The binder covered a patch of target where several strands, rich in charged side chains, met loops and a short helix bearing exposed hydrophobic ones. The target was RelE from Cohnella, the mRNA-degrading endonuclease of a RelBE toxin-antitoxin system. All structures and binding effects here were computed, not measured, and may be mistaken.

Target sequence: MYSVRFSSKRVEKEVKCLEKKDRVIAEAVFEELMKEPRPAKYQYEQLLCNSVVKKLKAGRVRIFYMINENLKEIVVGRVCYRTSNTYQCEPSSWFRGVVA

Starting binder sequence: QLDDFEGIEGMTADEVYELANKLGGLRNYRKFERRLRKQAKTPKAKKLAKKILKIIRKIILAL

Computed backbone of the complex, before any changes:
């Protein structure tokens, strides 16, 4: 069974800023990732620009995470809604301080 | 439709392929390119945009 943690308090705030129904969805995703880091329940893929980052889609919610197999740990680096055509920041900044 | 895409830093390979298919041709590609270049203000953002645009163009030309 894997543990789930946030890369920083920013991610905690991102989850809390979701609408209540979507926050429930995100928490259900975190519980599923503890059981299976590569879940069949959700569409997930690695990022083109950073192959160690997985992007998971659950309704309107997008969850970006890394898997540490040695520590059996899931690190969630970003939680947001779909839709943005604006460059924001590189995925590496979402996981600053996290060893790959 | 084109406004539904996530930011380029968070795209998967499948999403880039899907975007290229939705663009479908060089006319729409150039519209997308103009929008993306307008939004990509930093040197790092411009470099990433260039990489993604090159991939999209290659897919479109192969259709």
């Amino acid at each position: 069974m894997y543990s789930v943690r946030f890369s920083s308090k920013r991610v905690e705030k991102e989850v809390k800023c979701l609408e209540k129904k979507d926050r429930v969805i995100a928490e259900a995703v975190f519980e599923e990732l503890m059981k299976e880091p590569r879940p069949a329940k959700y569409q997930y893929e690695q990022l083109l620009c950073n192959s160690v980052v997985k992007k998971l889609k659950a309704g309107r919610v997008r969850i970006f995470y890394m898997i540490n197999e040695n520590l059996k740990e899931i690190v969630v680096g970003r939680v947001c809604y779909r839709t943005s055509n604006t460059y924001q920041c590189e995925p590496s900044s979402w996981f600053r301080g996290v060893v790959a | 439709q084109l406004d539904d895409f996530e930011g380029i830093e968070g795209m998967t390979a499948d999403e880039v392929y899907e975007l290229a298919n939705k663009l479908g041709g060089l006319r729409n590609y150039r519209k997308f390119e103009r929008r993306l270049r307008k939004q990509a203000k930093t040197p790092k953002a411009k470099k990433l945009a260039k990489k993604i645009l090159k991939i999209i163009r290659k897919i479109i030309l192969a259709l």

This 63-residue minibinder touched the target mainly through its N-terminal loop and the start of helix 1, with a little help from helix 3. Each step made swaps in the running best and was compared with it.

The first step, G10I with A45Q, came out far ahead in the prediction and became the running best. In the binder's loop, G10 had offered only a backbone hydrogen bond to target K55. Isoleucine kept it and nestled against target F64, Q88 and W94, while the loop and helix 1 gained backbone bonds. In helix 3, Q45 rested on target Y87 as alanine had. Covering aromatic surface with a greasy side chain was the likelier benefit, though the swaps were not separated.

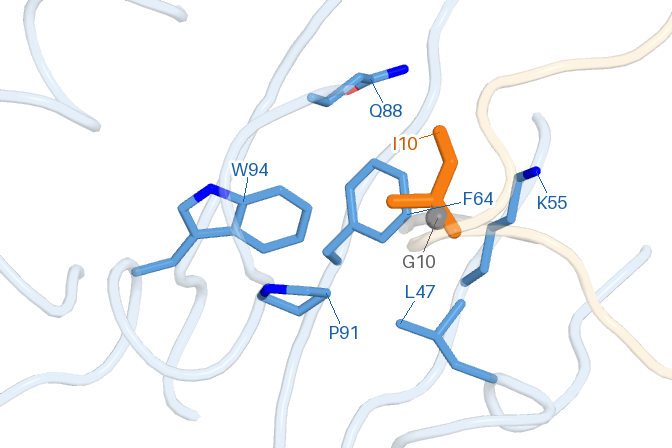
G10I near target K55, F64, Q88 and W94, with the old side chain gray, the new one orange and target residues blue. Here and below, any dashes link polar atoms that lie close in one sampled model; only those that persist from model to model count as bonds in the text.

F5M with K44L came out about level in the prediction, and neither was kept. Methionine lay against target T86 as the loop's phenylalanine had. In helix 3, leucine still touched target E90 but gave up lysine's salt bridge, suggesting that this charge pair mattered little.

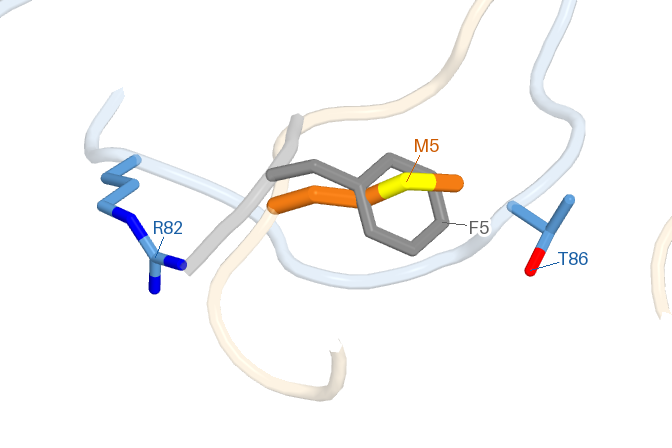
F5M beside target R82 and T86.

T12K and D14H together fell far behind in the prediction. The variant could not be placed reliably, so its contacts were unknown. Binder T12, at the loop's end, had hydrogen-bonded to target E45 and fitted against K55, where a long, positive lysine may have been unwelcome. D14, in helix 1, had sat close to E45, and removing that like-charge pairing did not save the variant.

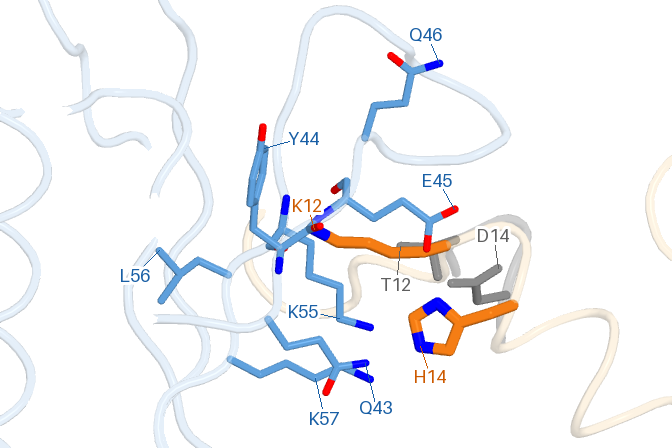
T12K and D14H, laid onto the earlier design's pose, near target E45, K55 and K57.

The pair M11G and I55V also came out far behind, with no dependable binding position predicted. Binder M11 had bonded backbone to backbone with target L48, which I55 in helix 3 only grazed. Glycine can make the same bond, but may have left the loop too flexible. The smaller valine could also have loosened the binder's fold.

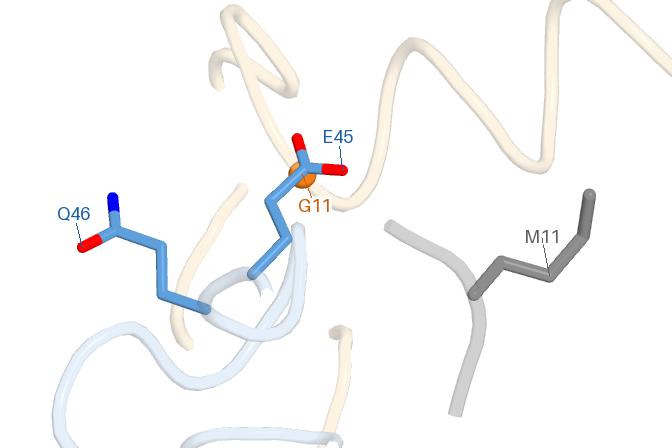
M11G, laid onto the earlier design's pose, near target E45 and Q46.

With Q39G and Q45L, the prediction stayed about even and the running best stood. Glycine in helix 2 dropped Q39's hydrogen bond to target T86 and most of its contact with Y87, while L45 took glutamine's place against Y87. This edge seemed tolerant, and glutamine at binder position 45 looked dispensable.

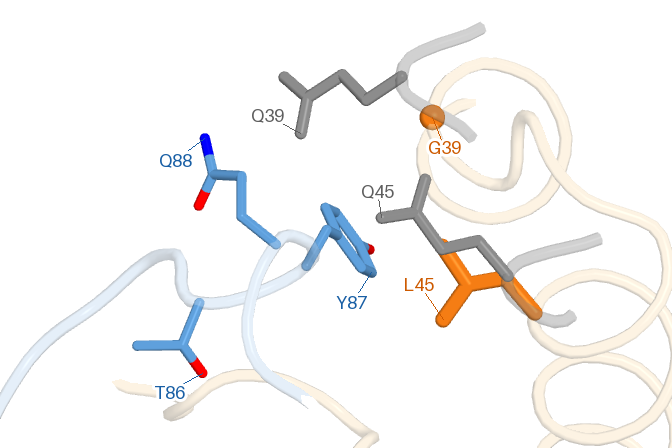
Q39G and Q45L beside target T86, Y87 and Q88.

Combining I10Y with A13H put the design far behind in the prediction, and its placement became uncertain. Tyrosine may have fitted poorly where isoleucine had met target F64 and W94. Binder A13, in helix 1, had bonded to target E45 only through its backbone, so the contacts said little about histidine's part.

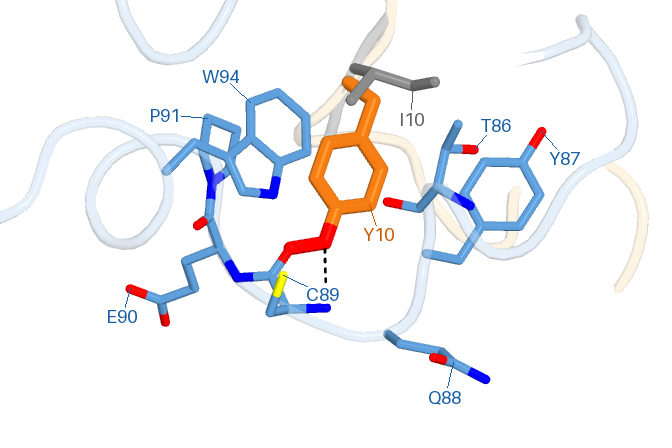
I10Y near target Q88, P91 and W94.

Paired with E9A, I10Y came out far behind in the prediction. Tyrosine kept isoleucine's partners, reached target T83, and hydrogen-bonded to R78 and the Q88 backbone. Alanine, however, gave up binder E9's hold on target Y87, Q88 and P91, and binder G7 and A13 lost backbone bonds. The added contacts may have come at the cost of a well-seated loop.

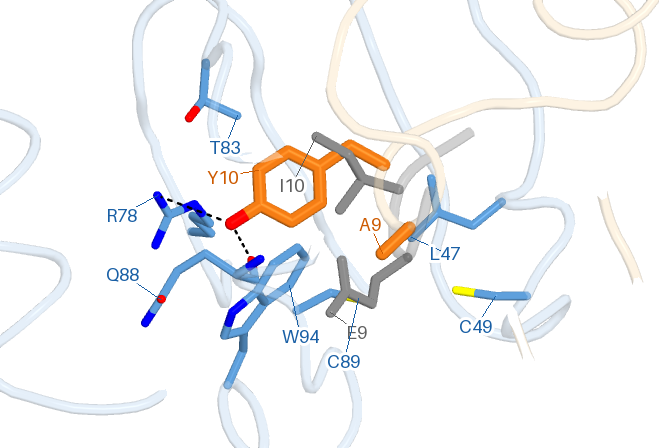
I10Y and E9A among target R78, T83, Q88 and W94.

Next came E6L and R35E, which landed far behind in the prediction and left no trustworthy pose. The loop's E6 had formed salt bridges with target K55 and R62, which leucine cannot do. Since R35 in helix 2 had only brushed target T86, losing the acid was the more obvious suspect, though not a proven one.

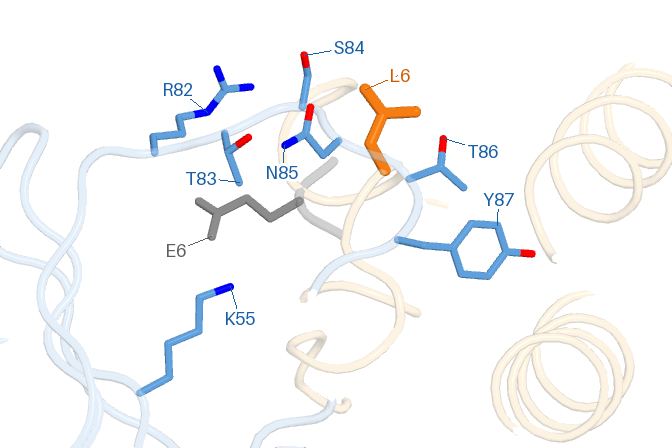
E6L, laid onto the earlier design's pose, near target K55 and R82.

D3G with A13K came out ahead in the prediction, and both swaps joined the running best. Near the binder's N-terminus, D3 had skimmed target R82 and S84, and glycine skimmed only S84. K13 kept alanine's backbone bond to target E45. These contacts did not explain the gain.

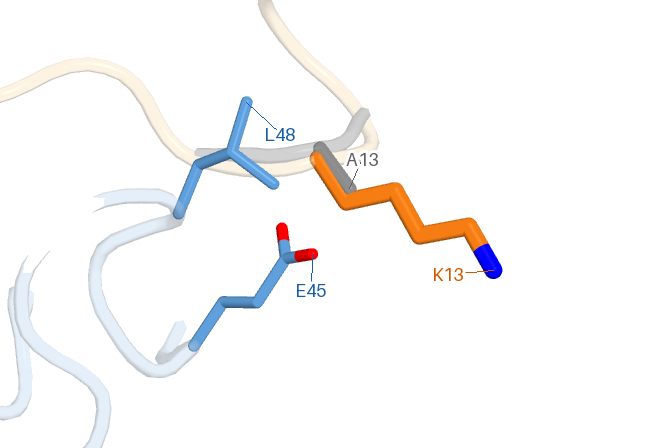
A13K near target E45 and L48.

The swaps E6A and E9K sent the design far behind in the prediction, without a credible placement. Alanine removed the acid that by then bridged target K55, R62 and R82, and lysine replaced the glutamate lying along target Y87, Q88 and P91. A less negative loop probably suited this basic patch poorly.

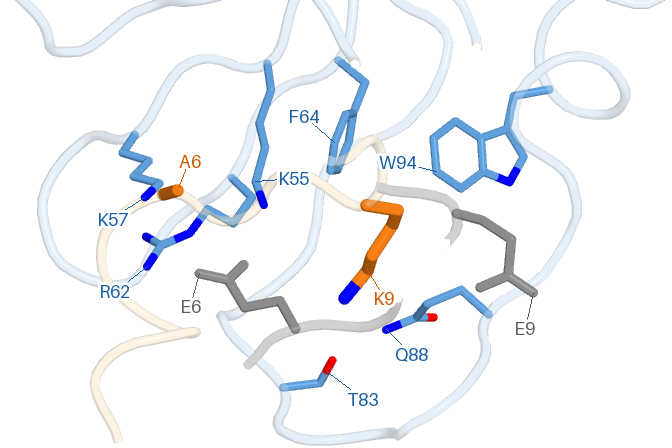
E6A and E9K, laid onto the earlier design's pose, near target K55, R62 and Q88.

For I10T with L36N, the predicted result was far behind the running best. Threonine still reached target K55, F64 and W94 but lost Q88, and its hydroxyl was presumably a poorer match for aromatic rings. In helix 2, asparagine traded leucine's contact with target T86 for an extra hydrogen bond to Y87. Binder F5 and Q39 also let go of T86.

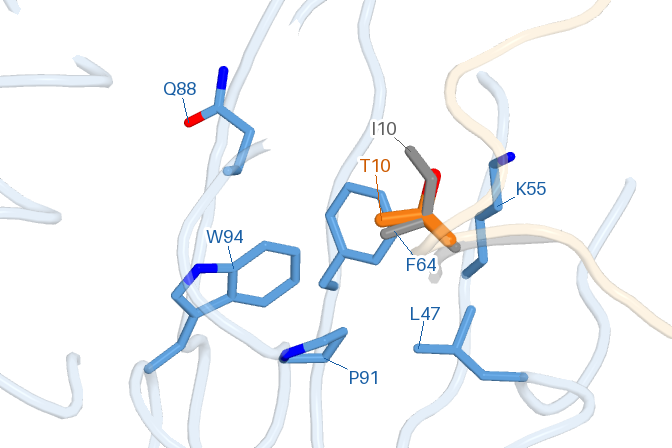
I10T among target K55, F64, Q88 and W94.

E9A together with L48W came out behind in the prediction. The binder's new tryptophan, in helix 3, kept leucine's contact with target C49 and added E90. Alanine again made only glancing contacts, and binder E6 and G7 lost backbone bonds. Extra contact from the helix apparently could not make up for a looser loop.

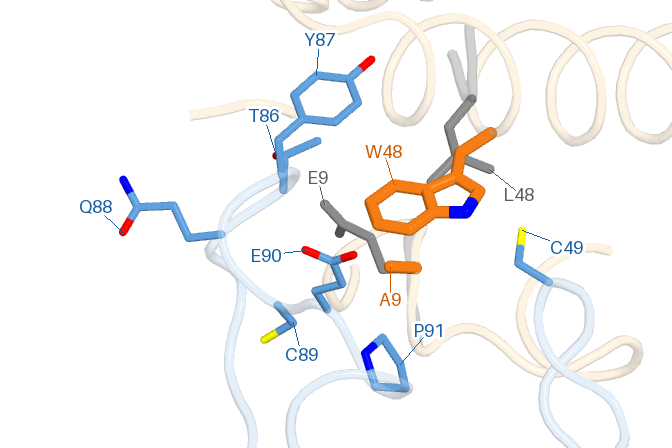
E9A and L48W near target C49, Q88, E90 and P91.

Swapping in R35M and I55D left the design far behind in the prediction, with its position on the target unresolved. Methionine could not reproduce the hydrogen bond that binder R35 now made to target T86. Aspartate put a charge beside the greasy target L48, and may also have disturbed the binder's own helix packing.

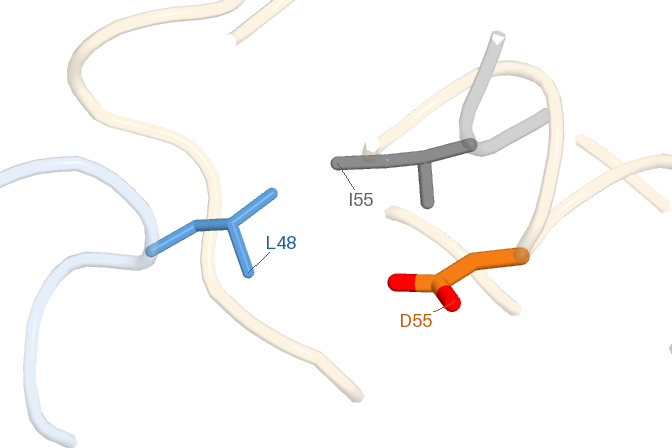
I55D beside target L48.

I8V with T12N trailed far behind in the prediction. In the loop, valine still leaned on target Y87, but the backbone bond from binder position 8 to T86 disappeared. Asparagine touched target E45 without threonine's hydrogen bond and no longer met K55. Being polar was evidently not enough to replace threonine.

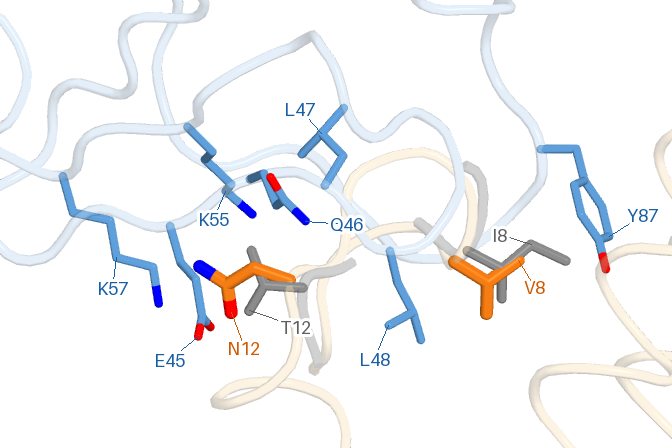
T12N and I8V near target E45, K55 and Y87.

When T12N was combined with R35N, the design came out far behind in the prediction. N12 showed the same losses at target E45 and K55, while N35 gave up arginine's bond to target T86 and found no lasting partner. The repeat pointed toward T12 being important, although neither step changed it alone.

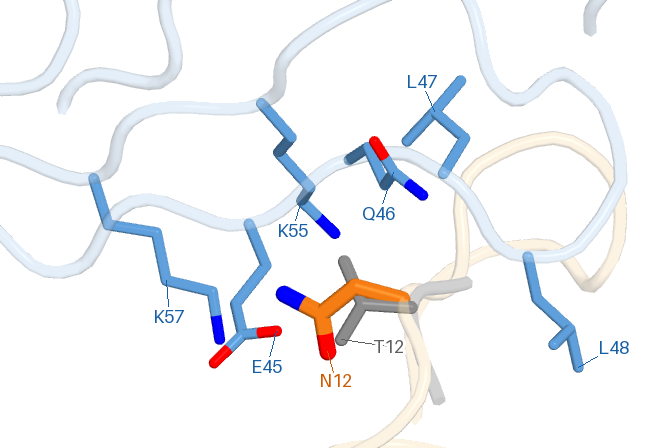
T12N near target E45, L47 and K55.

E9Y with I55M came out ahead in the prediction and became the running best. Tyrosine gave up glutamate's contact with target Y87 and its bond to the Q88 backbone, but spread across C49, Q88, C89, E90 and P91. Methionine settled against target L48, which isoleucine had hardly reached. Either could have helped by burying nonpolar surface, despite backbone bonds lost at binder E6 and G7.

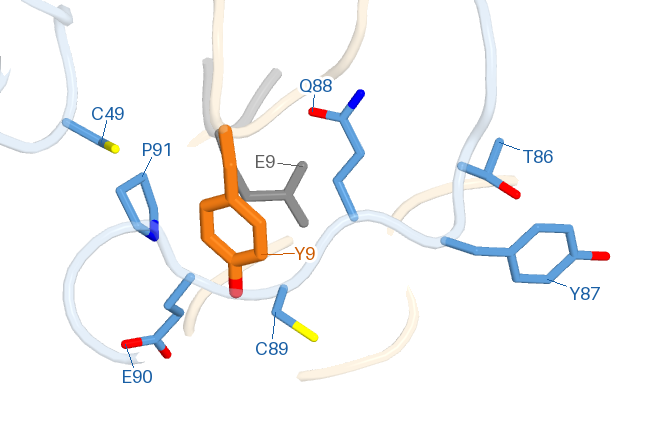
E9Y among target C49, Q88, C89, E90 and P91.

That design, carrying D3G, E9Y, G10I, A13K, A45Q and I55M, was the best overall. It came out far ahead of the start in the prediction, with a confidently modelled interface.

Final binder sequence: QLGDFEGIYIMTKDEVYELANKLGGLRNYRKFERRLRKQAKTPKQKKLAKKILKMIRKIILAL

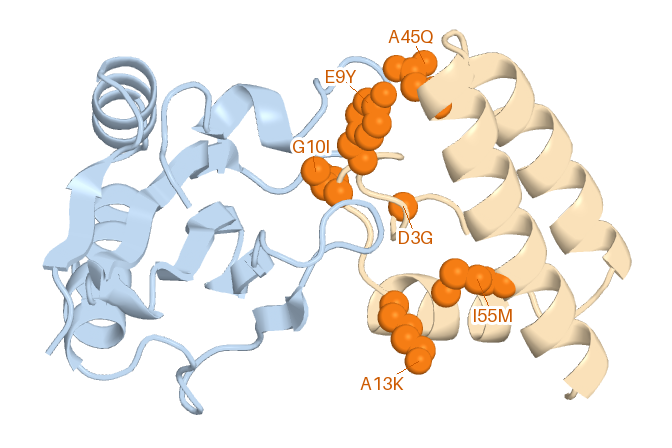
The whole final complex, with the target pale blue, the binder pale orange and side chains that differ from the start as orange spheres.

The predictions favored a binder whose N-terminal loop carried the interface, held by backbone bonds to target E45, L48 and K55. They favored an acid at binder position 6 facing target K55, R62 and R82, supported by D4 at R82 and E15 at K55 and K57. Position 9 did best with a broad aromatic side chain over target C89 and P91, position 10 with isoleucine against F64 and W94, and position 12 with threonine bonded to E45. Methionine at binder position 55 suited target L48, while positions 5, 39, 44 and 45 looked forgiving.

Because swaps always came in pairs, the cautions are inferences. The predictions argued against removing the binder's acid at 6, using alanine or lysine at 9, tyrosine or threonine at 10 or glycine at 11, replacing T12 or R35, and shrinking or charging position 55.